# Fitting a minibinder to a cupin surface

How does a small protein grip a surface where prolines and valines lie among histidines and charged side chains? It has to cover the nonpolar patches while leaving each polar group either a partner or access to water. That is the problem posed by this site on a cupin domain-containing protein from Chloroflexota.

Target sequence: MEPIFLTDWRQFVVFSIEGPHPKVLIETDTLKSVIVGLESGQQIPPHPAPTAVYHFLDGSGWMIVDEKRFPVQAGTTIVVPQGVQRGVEAKSKLSFLGTHSGEKTSEDQQL

Starting binder, 65 residues: NSSSNYWNGEVEVWLFEQYKKGKMTAAEAKKYISYPMIEAARKKLSPEEQKEFDEFVKKVRAVKQ

Backbone model:
Amino acid sequence: MEPIFLTDWRQFVVFSIEGPHPKVLIETDTLKSVIVGLESGQQIPPHPAPTAVYHFLDGSGWMIVDEKRFPVQAGTTIVVPQGVQRGVEAKSKLSFLGTHSGEKTSEDQQL
Amino acid sequence: NSSSNYWNGEVEVWLFEQYKKGKMTAAEAKKYISYPMIEAARKKLSPEEQKEFDEFVKKVRAVKQ
């Protein structure tokens, strides 16, 4: 794979009034990373996923981890273990970088 | 000019699966669904699942809120 170079995440992020806009930086068998833009009031439902690192780039809101609400802002970093439910609620226009293990088991899981 | 190759539809696939299991109604899914992600989500599904997904999306769009 060729290296991926983003000079400025702000030029990559997308916001949409119609819903959260996760844009894929990279997706491989071992790694997936997205930059997500949320307009004020938009939400990502609590859902299970692989172990992930979330780094909040701009704005404010909450991250919901197993029913606990953690305030987030630019510079906030949260690590969520595999299987733990995680969601996001935007208070302001909110953006974050999310990276999780690329453990793609859909073929194995769908047997 | 968004490409489905650049968008992550994983949440929308998850919403669809909850709906099929009876764990989420179309009204509940409407709160979370991101319409720009529909094509990306659809592409992750088998052709048979794609037909069911399209019906799910229609029901979500039809919810009045």

Every structure and binding effect described here is computed, not measured. Each step makes substitutions in the reference, meaning the best design so far.

## The first helix and the binder's loops

Step 1 pairs E10N with W14F, and computed binding is essentially unchanged. Binder E10 had a salt bridge to target K32 but also lay near the like-charged target E27; asparagine has neither interaction, so the losses may offset each other. Binder F14 keeps target P45 and H47 but no longer reaches P48. The pose shifts, and the starting design remains the reference.

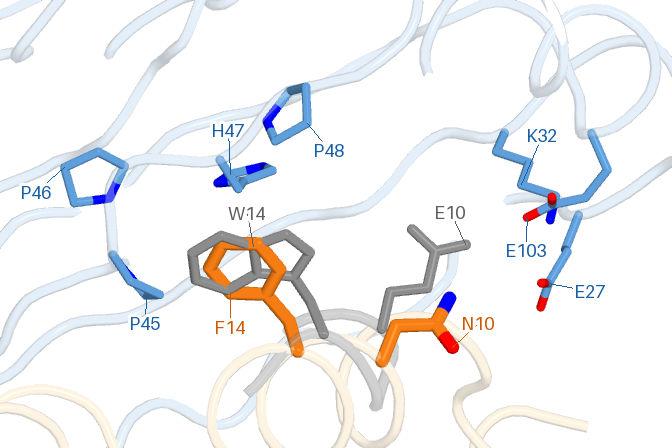
W14F and E10N near target E27, K32, P45, H47 and P48, with old side chains gray, new ones orange and target residues blue. The close-ups each come from a single predicted structure, whose polar contacts are dashed; a bond that most other predictions lack is treated as absent in the text.

Step 2 combines Y6K, W14I and S34H, with a negative predicted effect. In the reference, binder Y6 and S34 hydrogen-bond to the target backbone at V24 and P20, while binder W14 covers target P45, H47 and P48. Isoleucine may be a poor stand-in for that broad ring, but the variant cannot be placed reliably, so its contacts are unknown.

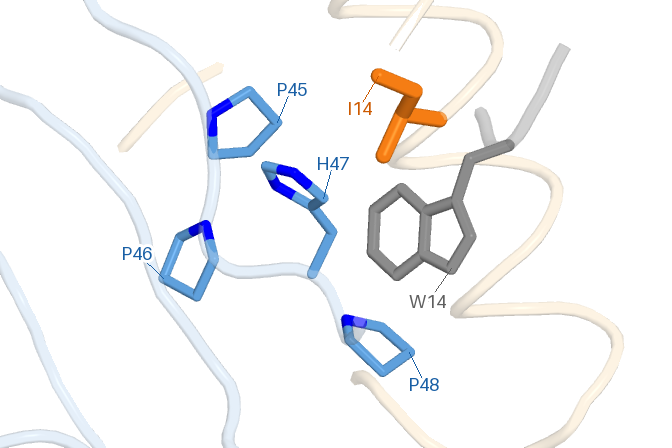
W14I beside target P45, P46, H47 and P48.

With Y6V and S34D in step 3, computed binding goes down, and no dependable pose emerges. Valine could in principle keep the main-chain bond to target V24. Aspartate, however, lacks the hydroxyl with which binder S34 can donate a hydrogen bond to target P20, a plausible cost that this pairing does not isolate.

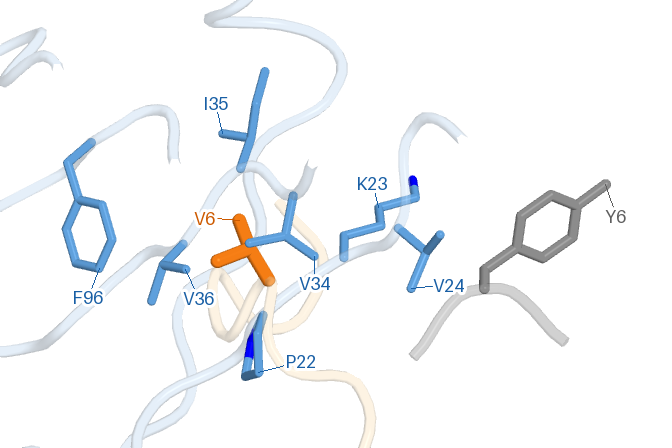
Y6V laid onto the reference pose, near target P22, K23, V24 and V34.

## The second and third helices and their surroundings

Step 4 makes S2A and K44E; the predicted effect is about neutral. Binder position 2 has no lasting contact as either residue. Binder K44 lay near the positive target K32, but the glutamate that removes this pairing finds no partner. In a shifted pose, binder W7 trades target V14 and H21 for V34 and H100, and binder Y6 loses its backbone bond. Neither substitution is kept.

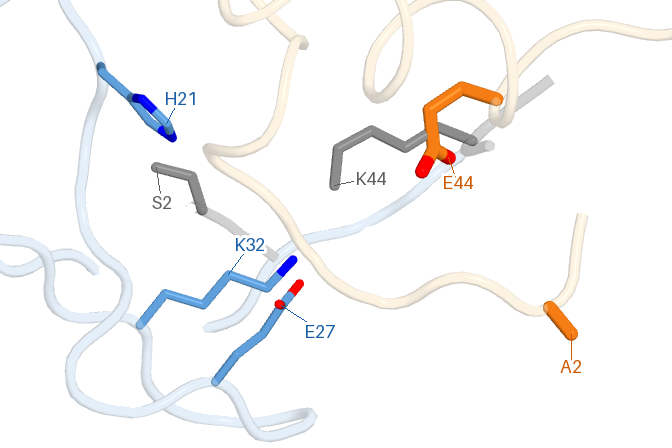
K44E and S2A, with target H21, E27 and K32.

Y32E and K44F, in step 5, send computed binding down and leave the pose uncertain. Binder Y32, in the second helix, had rested against target Q43 and P45. Since the previous step replaced binder K44 without evident cost, suspicion falls on exchanging a ring for a carboxylate, though the new phenylalanine could also contribute.

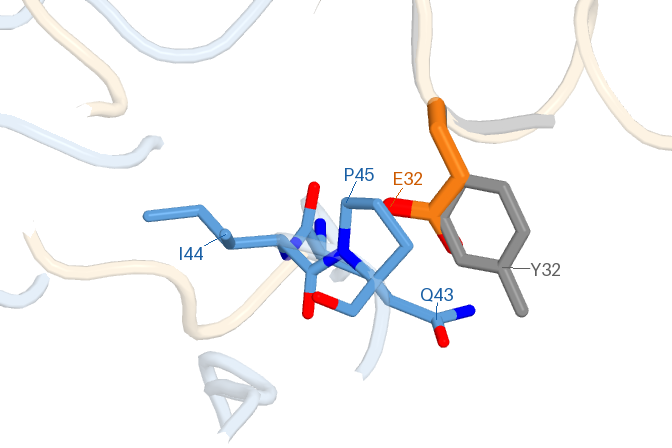
Y32E overlaid on the reference pose beside target Q43, I44 and P45.

Step 6 brings Y6A and Y32D, and the predicted effect is negative. There is no trustworthy model of the new contacts. Aromatic rings stack well on proline, and a short, strongly hydrated aspartate probably covers target P45 poorly, but the alanine may share the blame.

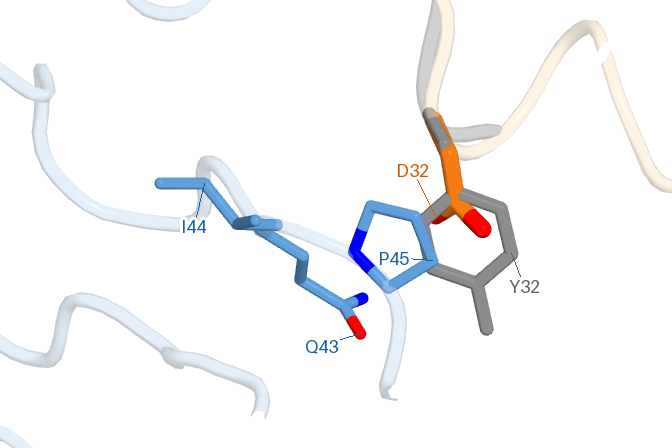
Y32D placed on the reference pose, facing target Q43, I44 and P45.

For E10D, S34Y and P36Y in step 7, computed binding goes down, with no clear placement of the binder. Binder S34 had nestled against target G19 and P20, and binder P36 against target E18 and H21. Tyrosines may crowd this close approach, while the shorter acid may alter the salt bridge to target K32.

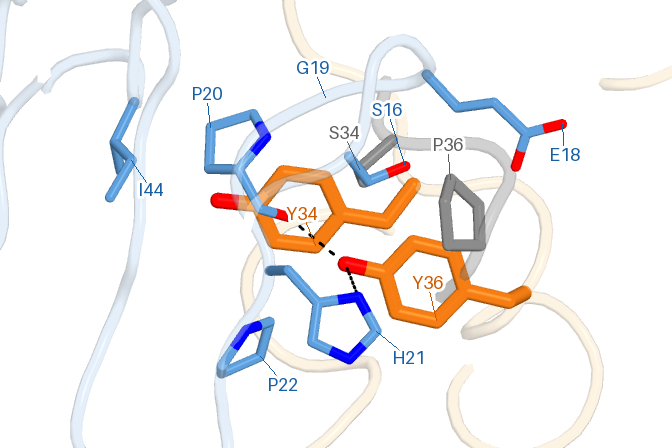
P36Y and S34Y near target E18, G19, P20 and H21.

Step 8 introduces W7Y, Y32K and M37L, to negative predicted effect. The original residues touched target V14, H21 and K23; Q43 and P45; and H21 and P22, respectively. With several packing surfaces altered and the new pose unresolved, the cause cannot be assigned.

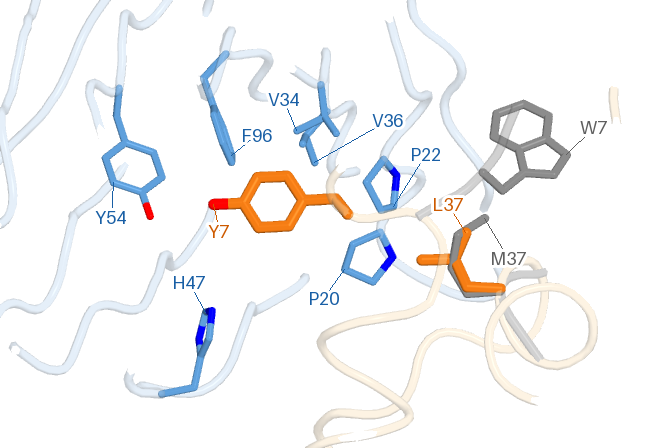
W7Y and M37L laid onto the reference pose, with target P20, P22, V34 and Y54.

In step 9, Y35S and M37Q take computed binding down. In the third helix, binder Y35 lay against target E18, and binder M37 against target H21 and P22. Serine is much smaller than tyrosine and glutamine more polar than methionine, so poorer packing is a reasonable guess, although no reliable structure confirms it.

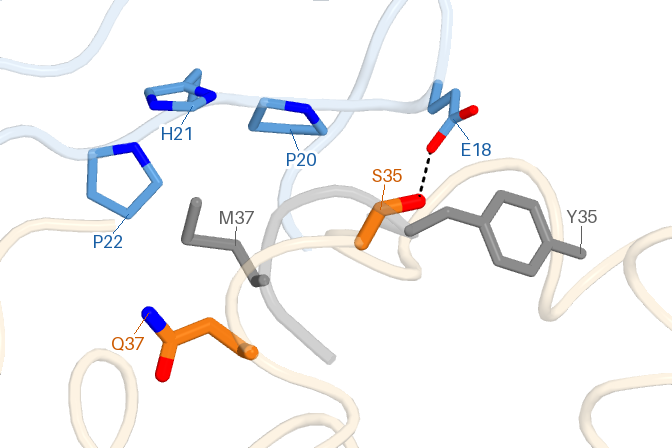
M37Q and Y35S beside target E18, P20, H21 and P22.

## The N-terminal loop and the flanking contacts

Step 10 tries N8Q, E10I and Y35S. The predicted effect is negative, and the starting design is still the reference. Binder N8 had bonded backbone to backbone with target P22, touched target V34 and hydrogen-bonded to target K32. A longer amide may fit badly there, but the pose is indeterminate, and Y35S also featured in the previous decline.

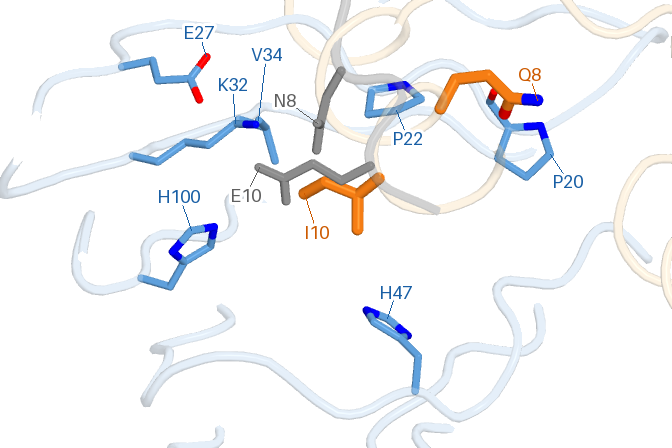
E10I and N8Q superposed on the reference pose, near target P22, E27, K32 and V34.

Step 11 combines N5D, N8P and W14F, and computed binding goes up. Binder N5 had no steady partner, whereas D5 hydrogen-bonds to target H47 and Y54 and touches A49. A carboxylate is a good acceptor for such donors, which may explain part of the gain. Binder P8, lacking a backbone NH, gives up the asparagine's hydrogen bonds and sits against target P22 and V24. Binder F14 meets target P45 and H47, as in the neutral first step.

The pose also shifts: binder Y6 loses its bond to target V24 and settles against target I44, H47 and Y54, while binder W7 leaves target V14 and H21. No substitution can take sole credit, and all three pass into the new reference.

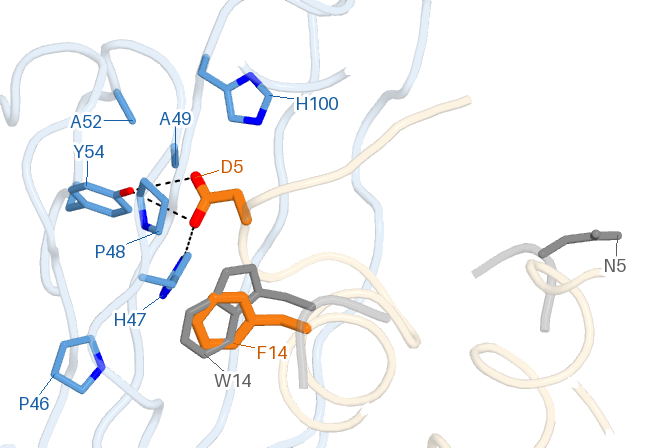
W14F and N5D with target H47, P48, A49 and Y54.

W7P, I33F and P36G make up step 12, whose predicted effect is strongly negative. Binder W7 in the reference now spans target V24, E27 and K32 through V34; binder I33 only grazes target E18 and G19, and binder P36 leans on E18. The variant has no settled pose. Adding one proline and removing another may disturb the backbone as well as the packing.

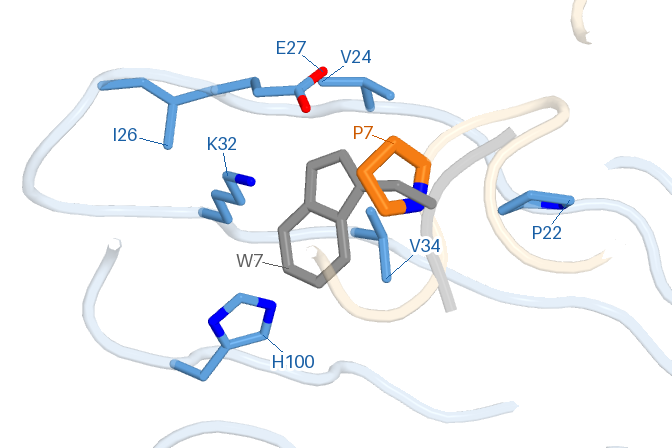
W7P among target V24, E27, K32, V34 and H100.

After N1S, P8G and L15R in step 13, computed binding goes down sharply, and the new contacts cannot be read. Binder N1 scarcely reached target K104, so the other changes look more consequential. Glycine removes the rigid ring lying on target P22 and V24, and arginine brings charge where binder L15 met target P45.

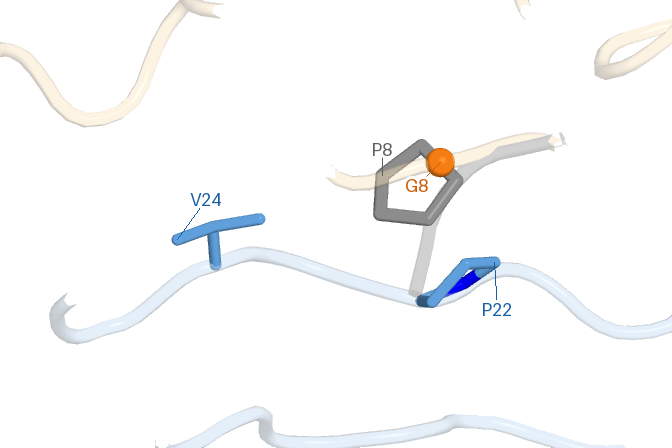
P8G set onto the reference pose beside target P22 and V24.

Step 14, S3R with P8F, has a large negative predicted effect and yields no credible pose. Binder S3 only brushed target K104, though an arginine could be repelled by it. Phenylalanine keeps binder position 8 nonpolar, so proline's compactness or backbone restraint may matter more than hydrophobicity alone.

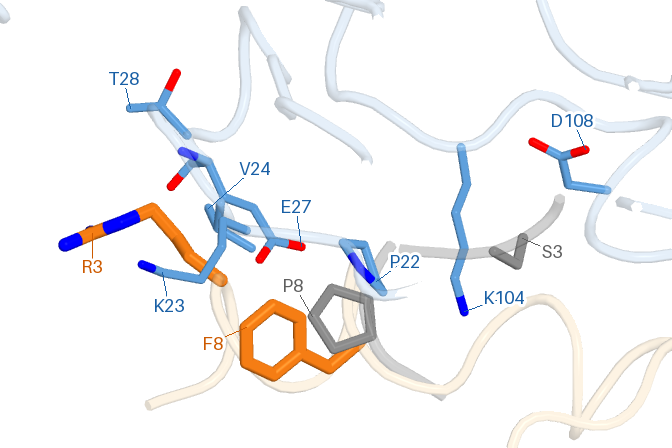
S3R and P8F overlaid on the reference pose, with target P22, V24, E27 and K104.

With S4N, S34H and Y35R in step 15, computed binding goes down steeply. Binder S4 had no persistent contact, but binder S34 bonded to target P20, and binder Y35 held target E18 through packing and a backbone hydrogen bond. Arginine might seem suited to that glutamate, yet no convincing complex forms in the model. Histidine may be too bulky for the serine's place.

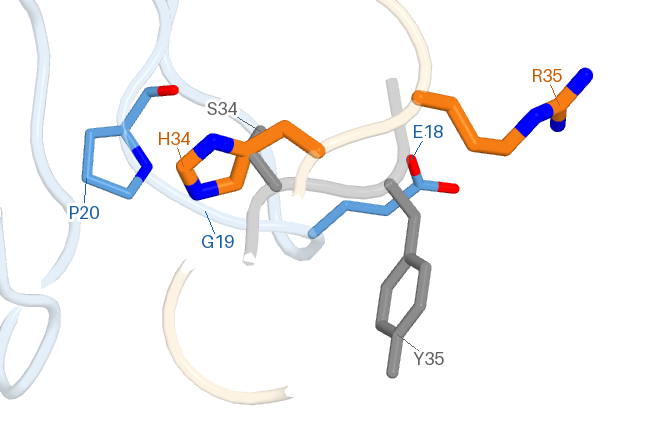
S34H and Y35R against target E18, G19 and P20.

Step 16 makes Y6T and W7E, and the predicted effect is strongly positive. Binder T6 keeps target I44 while giving up the tyrosine's contacts with H47, Y54 and F96. Binder E7 leaves target V24, S33 and V34, stays against E27 and K32, and gains a hydrogen bond to H100. Binder S3 now makes a backbone hydrogen bond with target K32 and touches target E103.

Glutamate may suit this lysine and histidine neighbourhood better than a bulky indole does. Still, it sits near the like charge of target E27, and the contacts do not fully explain so large a gain. Both substitutions are carried into the reference.

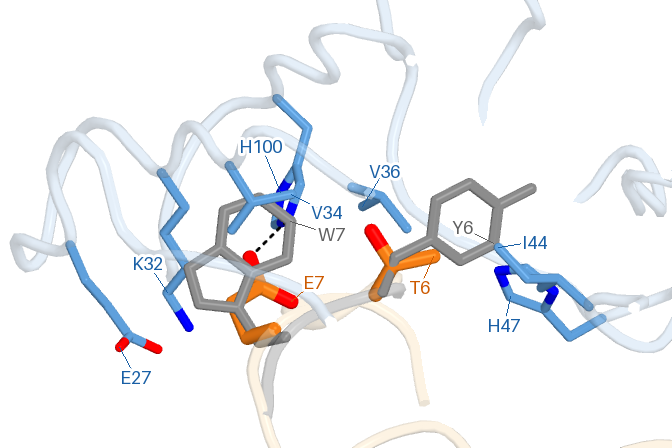
W7E and Y6T with target E27, K32, I44, H47 and H100.

## The start of the third helix

Step 17 pairs Y35E with P36G, and computed binding goes down a long way. Both original binder residues rested on target E18, with Y35 also bonding to its backbone. The variant's position is uncertain, but glutamate could repel that acid, and glycine could loosen the start of the helix. Neither is retained.

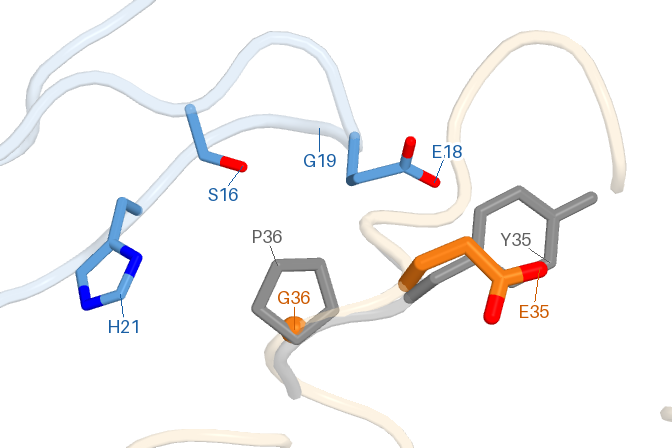
P36G and Y35E laid onto the reference pose, near target S16, E18, G19 and H21.

## The whole interface

The best design comes from step 16. It carries N5D, Y6T, W7E, N8P and W14F, has a confidently modelled interface, and is predicted to bind far better than the start.

Final sequence: NSSSDTEPGEVEVFLFEQYKKGKMTAAEAKKYISYPMIEAARKKLSPEEQKEFDEFVKKVRAVKQ

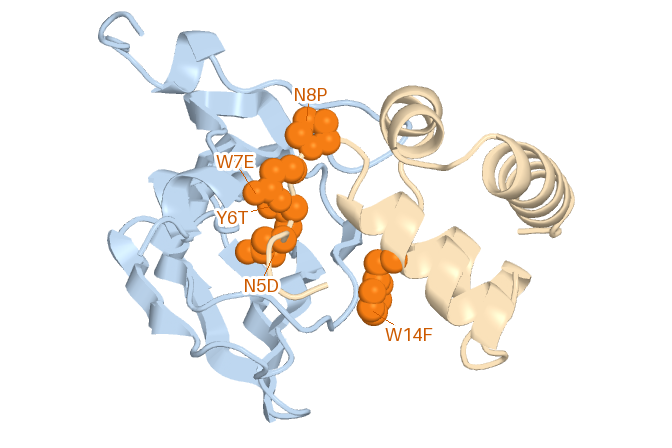
The final complex, with the target pale blue, the binder pale orange and side chains that differ from the start as orange spheres.

The predictions favor an N-terminal binder loop that mixes hydrogen-bond acceptors with compact side chains: aspartate at 5 for target H47 and Y54, threonine at 6 against target I44, glutamate at 7 by target K32 and H100, and proline at 8 on target P22 and V24. These arrived in groups, so they are best treated as a set.

Around target P45, the models favor nonpolar and aromatic cover from binder V11, F14, L15 and Y32. Along target E18 to P22, they favor the small hydroxyl of binder S34, the rings of Y35 and P36, and the flexible, nonpolar M37. Binder positions 2, 10 and 44 appear to tolerate at least some change.

What to avoid is likewise inferred from combined substitutions. In the binder, the predictions disfavor charge at 15 or 32, bulk or charge at 34, loss of the aromatic ring at 35, glycine or phenylalanine at 8, and glycine or tyrosine at 36.